The binder covers a largely hydrophobic surface of a GIY-YIG domain-containing protein from a Gammaproteobacteria bacterium. This surface is formed by helices, a short stretch of strand and the C-terminal tail, with charged side chains among the nonpolar ones.

Target sequence: MSQQRWFVYIIRAADHSLYTGISTDVDRRFEQHGAGKGAKYLKGRSPIKLVFEQEIGEHGDALRLEHWVKQQPKHIKEEIVSRQVVLAY

The binder is a nanobody, numbered sequentially along its chain rather than by an antibody scheme.

Starting sequence: QVQLVESGGGLVQAGDSLRLSCAASGRLVFIDALGWFRQAPGKERERVASIEVILGSTDYADSVKGRFTISRDNAKRTLYLQMNTLKPEDTAVYYCAARDFSGRYYWGQGTQVTVSS

Predicted starting complex, target first:
């Protein structure tokens, strides 16, 4: 049960861009990104900040949501972050 | 299995108010819109009111503007429709609806609202 809980998270990079990912342990994944051991996109874009995090549940649901968020225009992603939108119930 | 259940319908007189509720149960993964629709006998189902979840914006059919108000309570997973100054032409089965990010709709079973003159 607990080892199957997936989160969606959003990181703000130094150039003000937003990066979306999923993880079962967001704190550990964020540390990897900050240490340059994570996504290529975030390398060279330090400092980074975790600006959104939400438990979704099953891996498949988190993957679908990650895909959808990545396809959205920036202003929609900014609204998700600023309003801390509840994406799953 | 997601389920939407409407309540609050009934028979009222013209000029009266009613409040409809819609409770959601089951797993709802990313809903981008919530709304109320209605269908009168012999007519097509029409949108009455909606909320865009991310932007928070609301929209209303012209026939109900100023009289009906849509709202939600995220903590209770409940959508509401406050209907004031009801008219006989508001008589219909009212449906709660949710739309997910893939464009799929989820519908309640409906609740009858009847407004006598």

All structures and binding effects here are computed estimates that only experiments could confirm. Each variant is compared with the parent sequence, meaning the best design so far, and every edit is to the binder.

## Arginine at position 29

What does Val29Arg do in CDR1? Computed binding goes down. Valine rests against the target's Asp61, so a positive charge might seem suitable, but the variant has no reliable docked arrangement. The long, charged side chain may be hard to accommodate here.

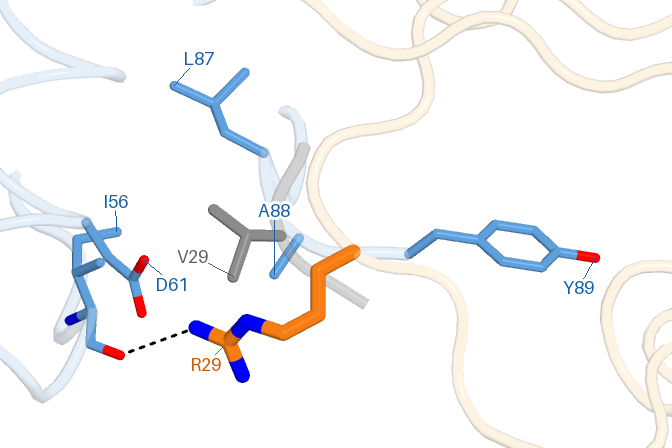
Val29Arg is shown near target Asp61 and Leu87 to Tyr89, with the old side chain gray, the new one orange and target residues blue. Only one of the repeated predictions is pictured each time, with dashes for its possible hydrogen bonds; the text follows the consensus of the predictions, so the two can differ.

## Arginine at position 53

How does Val53Arg fare in CDR2? It underperforms in silico. The valine's backbone hydrogen-bonds to the target's Arg83, whereas the variant cannot be placed with confidence. Extra bulk, or positive charge near that arginine, could be responsible.

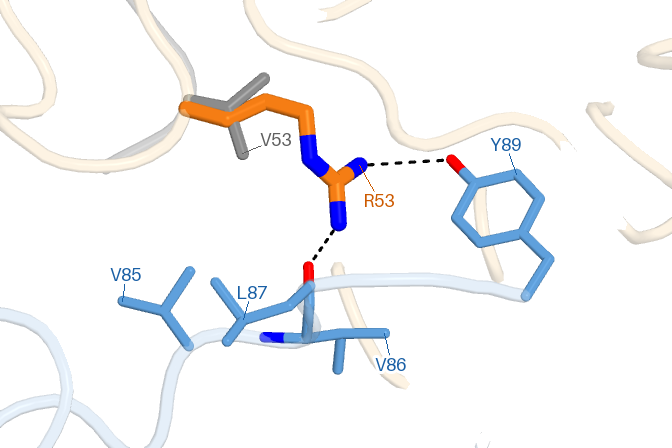
Val53Arg is shown with target Val85, Val86, Leu87 and Tyr89.

## Threonine at position 31

What follows from Ile31Thr in CDR1? Computed binding rises sharply, and the edit is carried forward. Isoleucine only grazes the target's Leu87, while threonine pairs with it backbone to backbone and packs against Tyr89.

The backbone bond to target Tyr89 passes from binder Leu28 to Val29, which leaves Asp61, and Leu28 moves onto target Ile56 and Ala88. The smaller side chain seems to let CDR1 align differently along the tail.

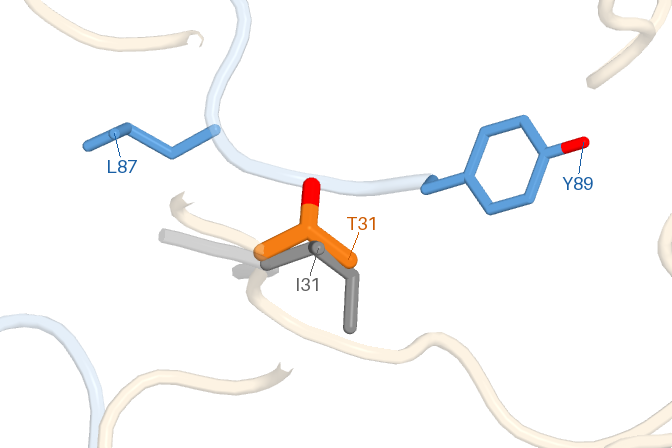
Ile31Thr is shown with target Leu87 and Tyr89.

## Phenylalanine at position 28

Does Leu28Phe matter in CDR1? It is predicted to be neutral, so the parent sequence stands. The ring keeps leucine's contact with target Ala88 but not with Ile56. Binder Ile54 gains target Trp68, while binder Phe30 loses Leu65 and Thr31 loses Tyr89, so gains and losses may cancel.

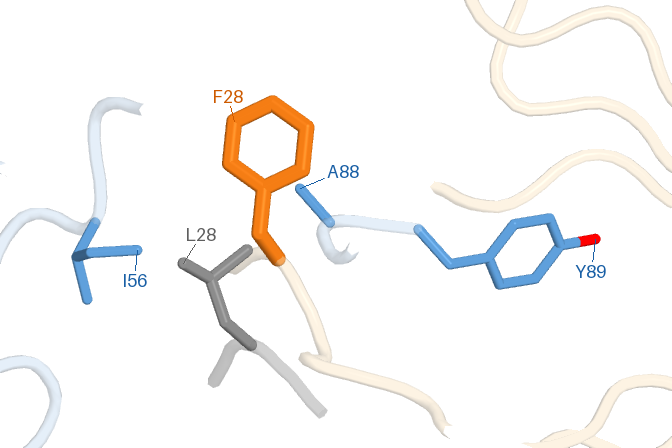
Leu28Phe is shown with target Ile56, Ala88 and Tyr89.

## Leucine at position 29

What is the effect of Val29Leu? It is predicted to be beneficial and joins the parent sequence. Both residues make the same backbone hydrogen bond with the target's Tyr89, so the contacts do not explain the gain.

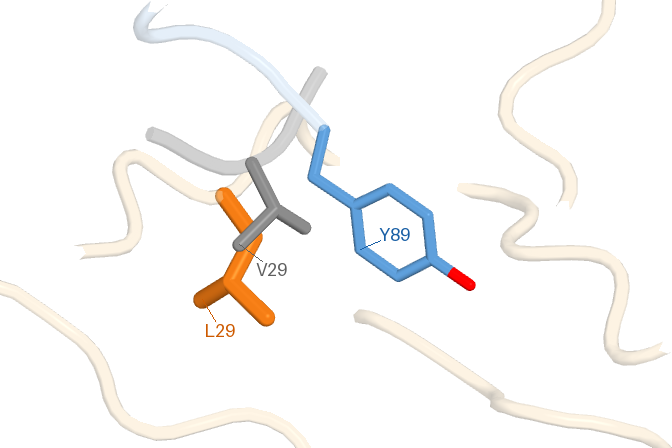
Val29Leu is shown with target Tyr89.

## Proline at position 29

How does Leu29Pro compare? It scores far below the parent sequence, with no dependable model of the complex. Proline lacks an amide hydrogen and restricts the backbone, either of which could disrupt the pairing that leucine makes with target Tyr89.

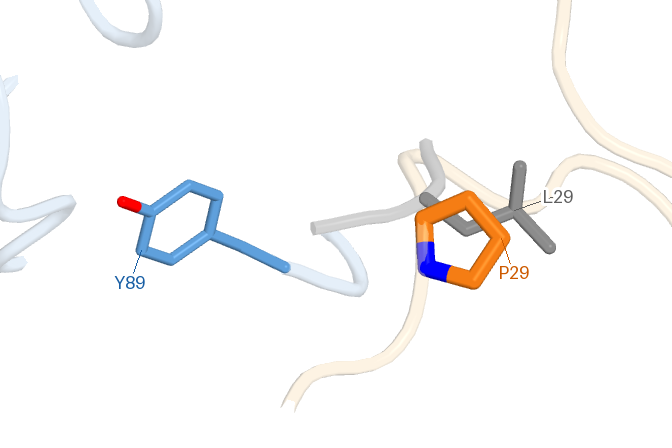
Leu29Pro is shown with target Tyr89.

## Glutamate at position 102

What does Ser102Glu change in CDR3? Computed binding stays about level, and the edit is not kept. Neither side chain touches the target consistently, so the new charge appears to have no partner in this arrangement.

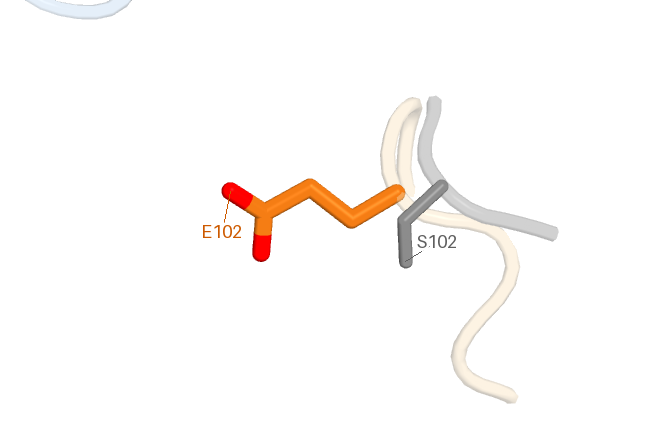
Ser102Glu is shown with no target residue close enough to be drawn.

## Arginine at position 55

What happens with Leu55Arg in CDR2? It scores about the same as the parent sequence, which is retained. The backbone bond to target Arg83 survives, while leucine's packing on Glu79 disappears and no salt bridge replaces it. This side chain apparently contributes little here.

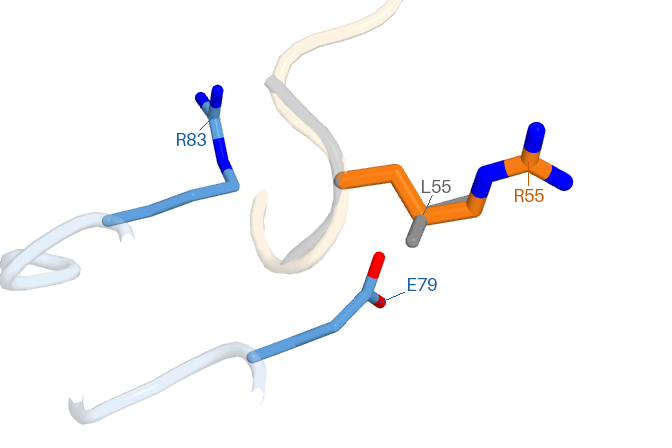
Leu55Arg is shown with target Glu79 and Arg83.

## Positions 30, 55 and 98

How does Phe30Ser + Leu55Ile + Ala98Glu perform? It is expected to hurt badly, and its docking is uncertain. In the parent sequence, Phe30 lies against target Asp61, Arg64, Leu65 and Ala88, Leu55 against Glu79, and Ala98 of CDR3 against Tyr89. Serine could leave a cavity and glutamate could crowd the tyrosine, but the edits cannot be judged separately.

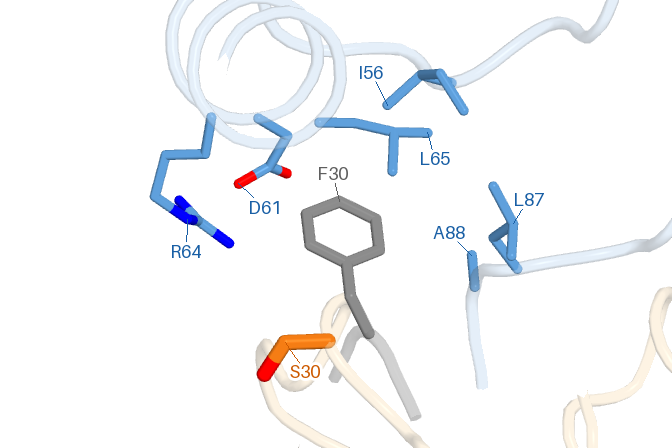
Phe30Ser is shown with the variant laid onto the earlier design's pose, near target Asp61, Arg64, Leu65 and Ala88.

## Positions 27, 30 and 54

What comes of Arg27Glu + Phe30Leu + Ile54Leu? Computed binding falls steeply, and no trustworthy arrangement emerges. Glutamate should remove the repulsion between binder Arg27 and target Arg64. However, the variant also shrinks the side chain at 30 and reshapes the one at 54, where isoleucine packs against target Ile76, Glu79 and Ile80. Poorer packing may outweigh any benefit from the charge.

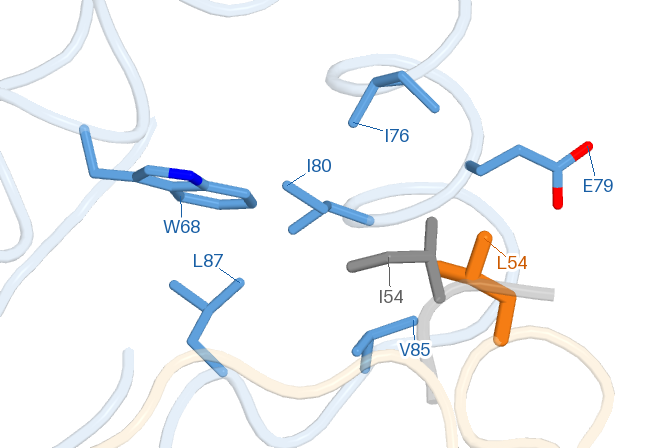
Ile54Leu is shown with target Trp68, Ile76, Glu79 and Ile80.

## Positions 30 and 31

What does Phe30Gly + Thr31Ile do? It is predicted to be strongly deleterious, again without a convincing complex. Glycine removes the ring that lies on target Leu65 and its neighbors, and isoleucine reverses the earlier favorable edit beside Leu87. Both plausibly contribute.

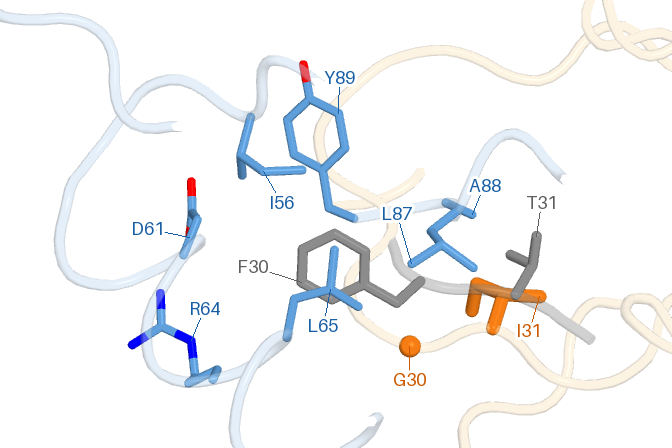
Phe30Gly + Thr31Ile is shown with target Asp61, Arg64, Leu65 and Leu87 to Tyr89.

## Positions 28, 30 and 102

How does Leu28Phe + Phe30Ile + Ser102Glu fare? It outperforms the parent sequence in silico, and all three edits are carried forward. Phe28 keeps target Ala88 and trades Ile56 for Glu55. Ile30 keeps target Leu65 and Ala88, gains Ile56, and leaves Asp61 and Arg64. Glu102 now forms a salt bridge with that arginine, although binder Arg104 also comes near it.

The edits at 28 and 102 are each neutral alone on an earlier parent sequence. Isoleucine may open access to target Arg64, but no variant isolates its effect.

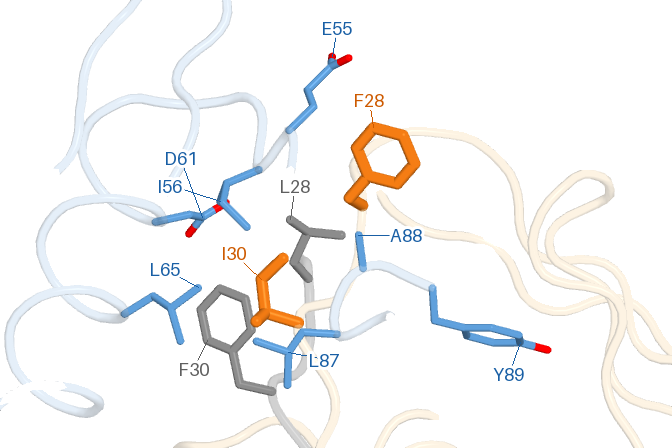
Phe30Ile + Leu28Phe is shown with target Glu55, Ile56, Leu65 and Ala88.

## Threonine at position 98

What is the result of Ala98Thr? It scores well below the parent sequence. Both residues touch target Tyr89, but with threonine the binder's framework residues Leu4 and Cys22 lose that tyrosine, and Thr31 loses a hydrogen bond to target Leu87. Binder Phe28 and Leu79 make new contacts with the tyrosine, suggesting that the larger side chain displaces the tail from a snug fit.

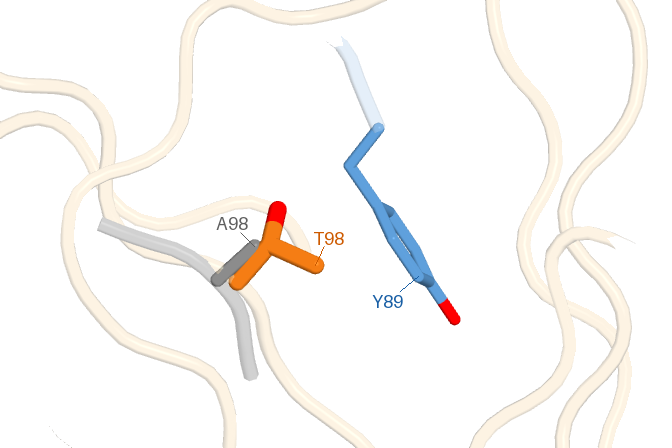
Ala98Thr is shown with target Tyr89.

## Aspartate at position 56

What does Gly56Asp do in CDR2? It is expected to hurt considerably. Glycine scarcely reaches target Arg83, and aspartate packs against it without forming a salt bridge, while binder Val53 loses its backbone bond to that arginine. In this arrangement, the charge may disturb the loop without finding a productive geometry.

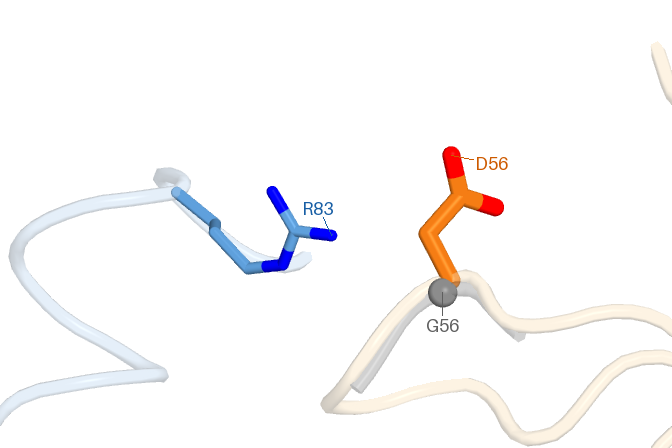
Gly56Asp is shown with target Arg83.

## Leucine at position 54

How does Ile54Leu perform alone? Computed binding goes down sharply. Leucine keeps target Trp68 and the backbone bond to Arg83, but exchanges Ile76 and Glu79 for Ile80. The salt bridge from binder Glu102 to target Arg64 also disappears. Since the two side chains are isomers, this patch appears sensitive to shape as well as hydrophobicity.

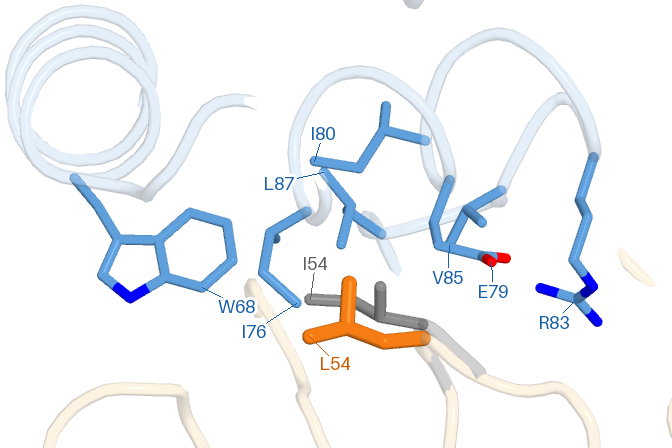
Ile54Leu is shown with target Trp68, Ile76, Glu79, Ile80 and Arg83.

## Positions 31 and 56

What follows from Thr31Leu + Gly56Asp? The pair scores above the parent sequence and is carried forward. Leu31 gives up threonine's hydrogen bonds to target Leu87 and its packing on Tyr89, making no steady contact itself. The binder shifts, and Asp56 now forms a salt bridge with target Arg83.

Binder Phe28 pairs with the backbone of target Tyr89 and packs against it, binder Leu29 reaches Asp61, and binder Leu4, Cys22 and Ala24 release the tyrosine. Because Gly56Asp alone is strongly unfavorable in silico, leucine probably permits an arrangement that suits the aspartate. Thr31Leu is not tested alone.

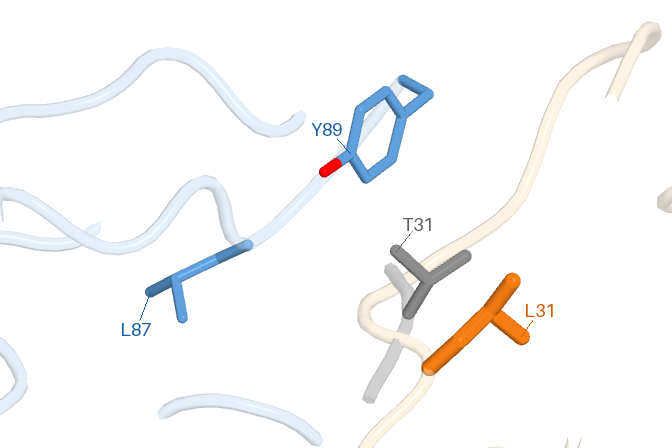
Thr31Leu is shown with target Leu87 and Tyr89.

## Positions 27, 30 and 102

How does Arg27Tyr + Ile30Val + Glu102Arg compare? It underperforms by a wide margin in silico. Tyr27 hydrogen-bonds to target Asp61, replacing arginine's bond to the backbone of target Ile56. Val30 preserves isoleucine's contacts with target Trp68 and Leu87. Arg102 turns the salt bridge with target Arg64 into a meeting of like charges, the likeliest cause, though it is not isolated.

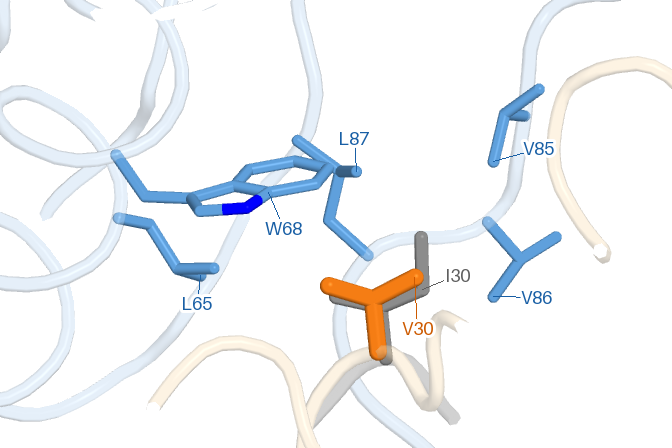
Ile30Val is shown with target Leu65, Trp68 and Leu87.

## Lysine at position 28

What is the effect of Phe28Lys? It is predicted to be highly deleterious. Lysine touches target Ala88 and Tyr89 but loses phenylalanine's backbone pairing with the tyrosine. As the binder shifts, its Leu29 takes over that bond and leaves target Asp61, Leu65 and Ala88. A flexible, charged side chain seems less able to hold CDR1 in place.

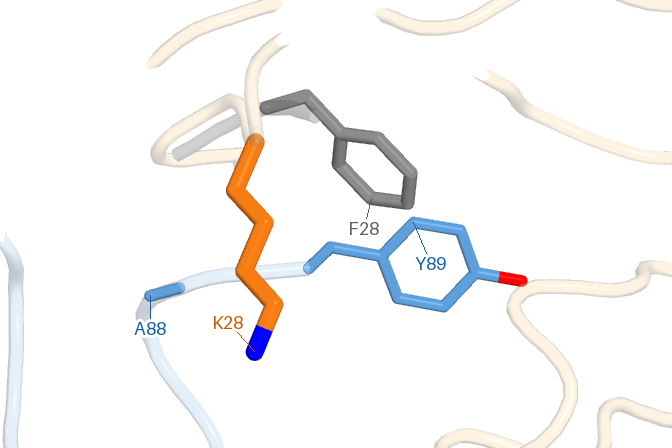
Phe28Lys is shown with target Ala88 and Tyr89.

## Leucine at position 28

What happens with Phe28Leu? Computed binding goes down, and the parent sequence stands. Leucine keeps both the backbone bond and the packing with target Tyr89, so the contacts offer no clear explanation. A ring may fit the tyrosine better in this arrangement, although the two residues score alike in an earlier one.

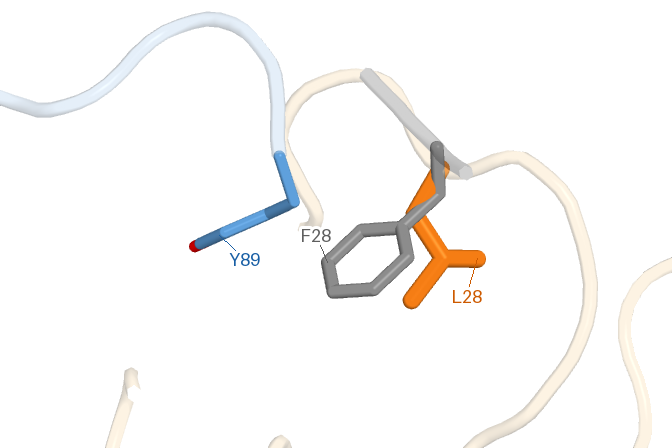
Phe28Leu is shown with target Tyr89.

## What the predictions favor

The best design carries Leu28Phe + Val29Leu + Phe30Ile + Ile31Leu + Gly56Asp + Ser102Glu. It scores far above the starting sequence in silico, and its interface is modelled with confidence.

Final sequence: QVQLVESGGGLVQAGDSLRLSCAASGRFLILDALGWFRQAPGKERERVASIEVILDSTDYADSVKGRFTISRDNAKRTLYLQMNTLKPEDTAVYYCAARDFEGRYYWGQGTQVTVSS

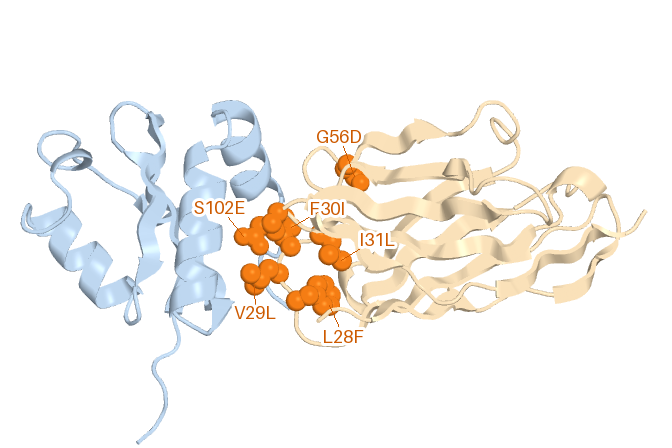
The whole final complex is shown with the target pale blue, the binder pale orange and side chains that differ from the start as orange spheres.

The predictions favor a hydrophobic CDR1 that pairs backbone to backbone with the target's tail. Binder position 28 suits an aromatic ring against Tyr89, position 29 a leucine against Asp61, Leu65 and Ala88, and position 30 a substantial nonpolar side chain against Trp68 and Leu87. In CDR2, position 54 prefers isoleucine against target Trp68, Ile76 and Ile80, while position 55 seems more tolerant. Phe101 of CDR3 also covers target Leu65 and Trp68, but is never varied.

Acidic side chains at binder positions 56 and 102 are favored where they can form salt bridges with target Arg83 and Arg64. Their predicted benefit appears only in combinations, with Asp56 relying on the accompanying leucine at 31.

The predictions argue against lysine at binder position 28, arginine at 29 or 53, proline at 29, leucine at 54 and added bulk at 98. On the less direct evidence of combined edits, they also disfavor very small residues at 30 and a positive charge at 102.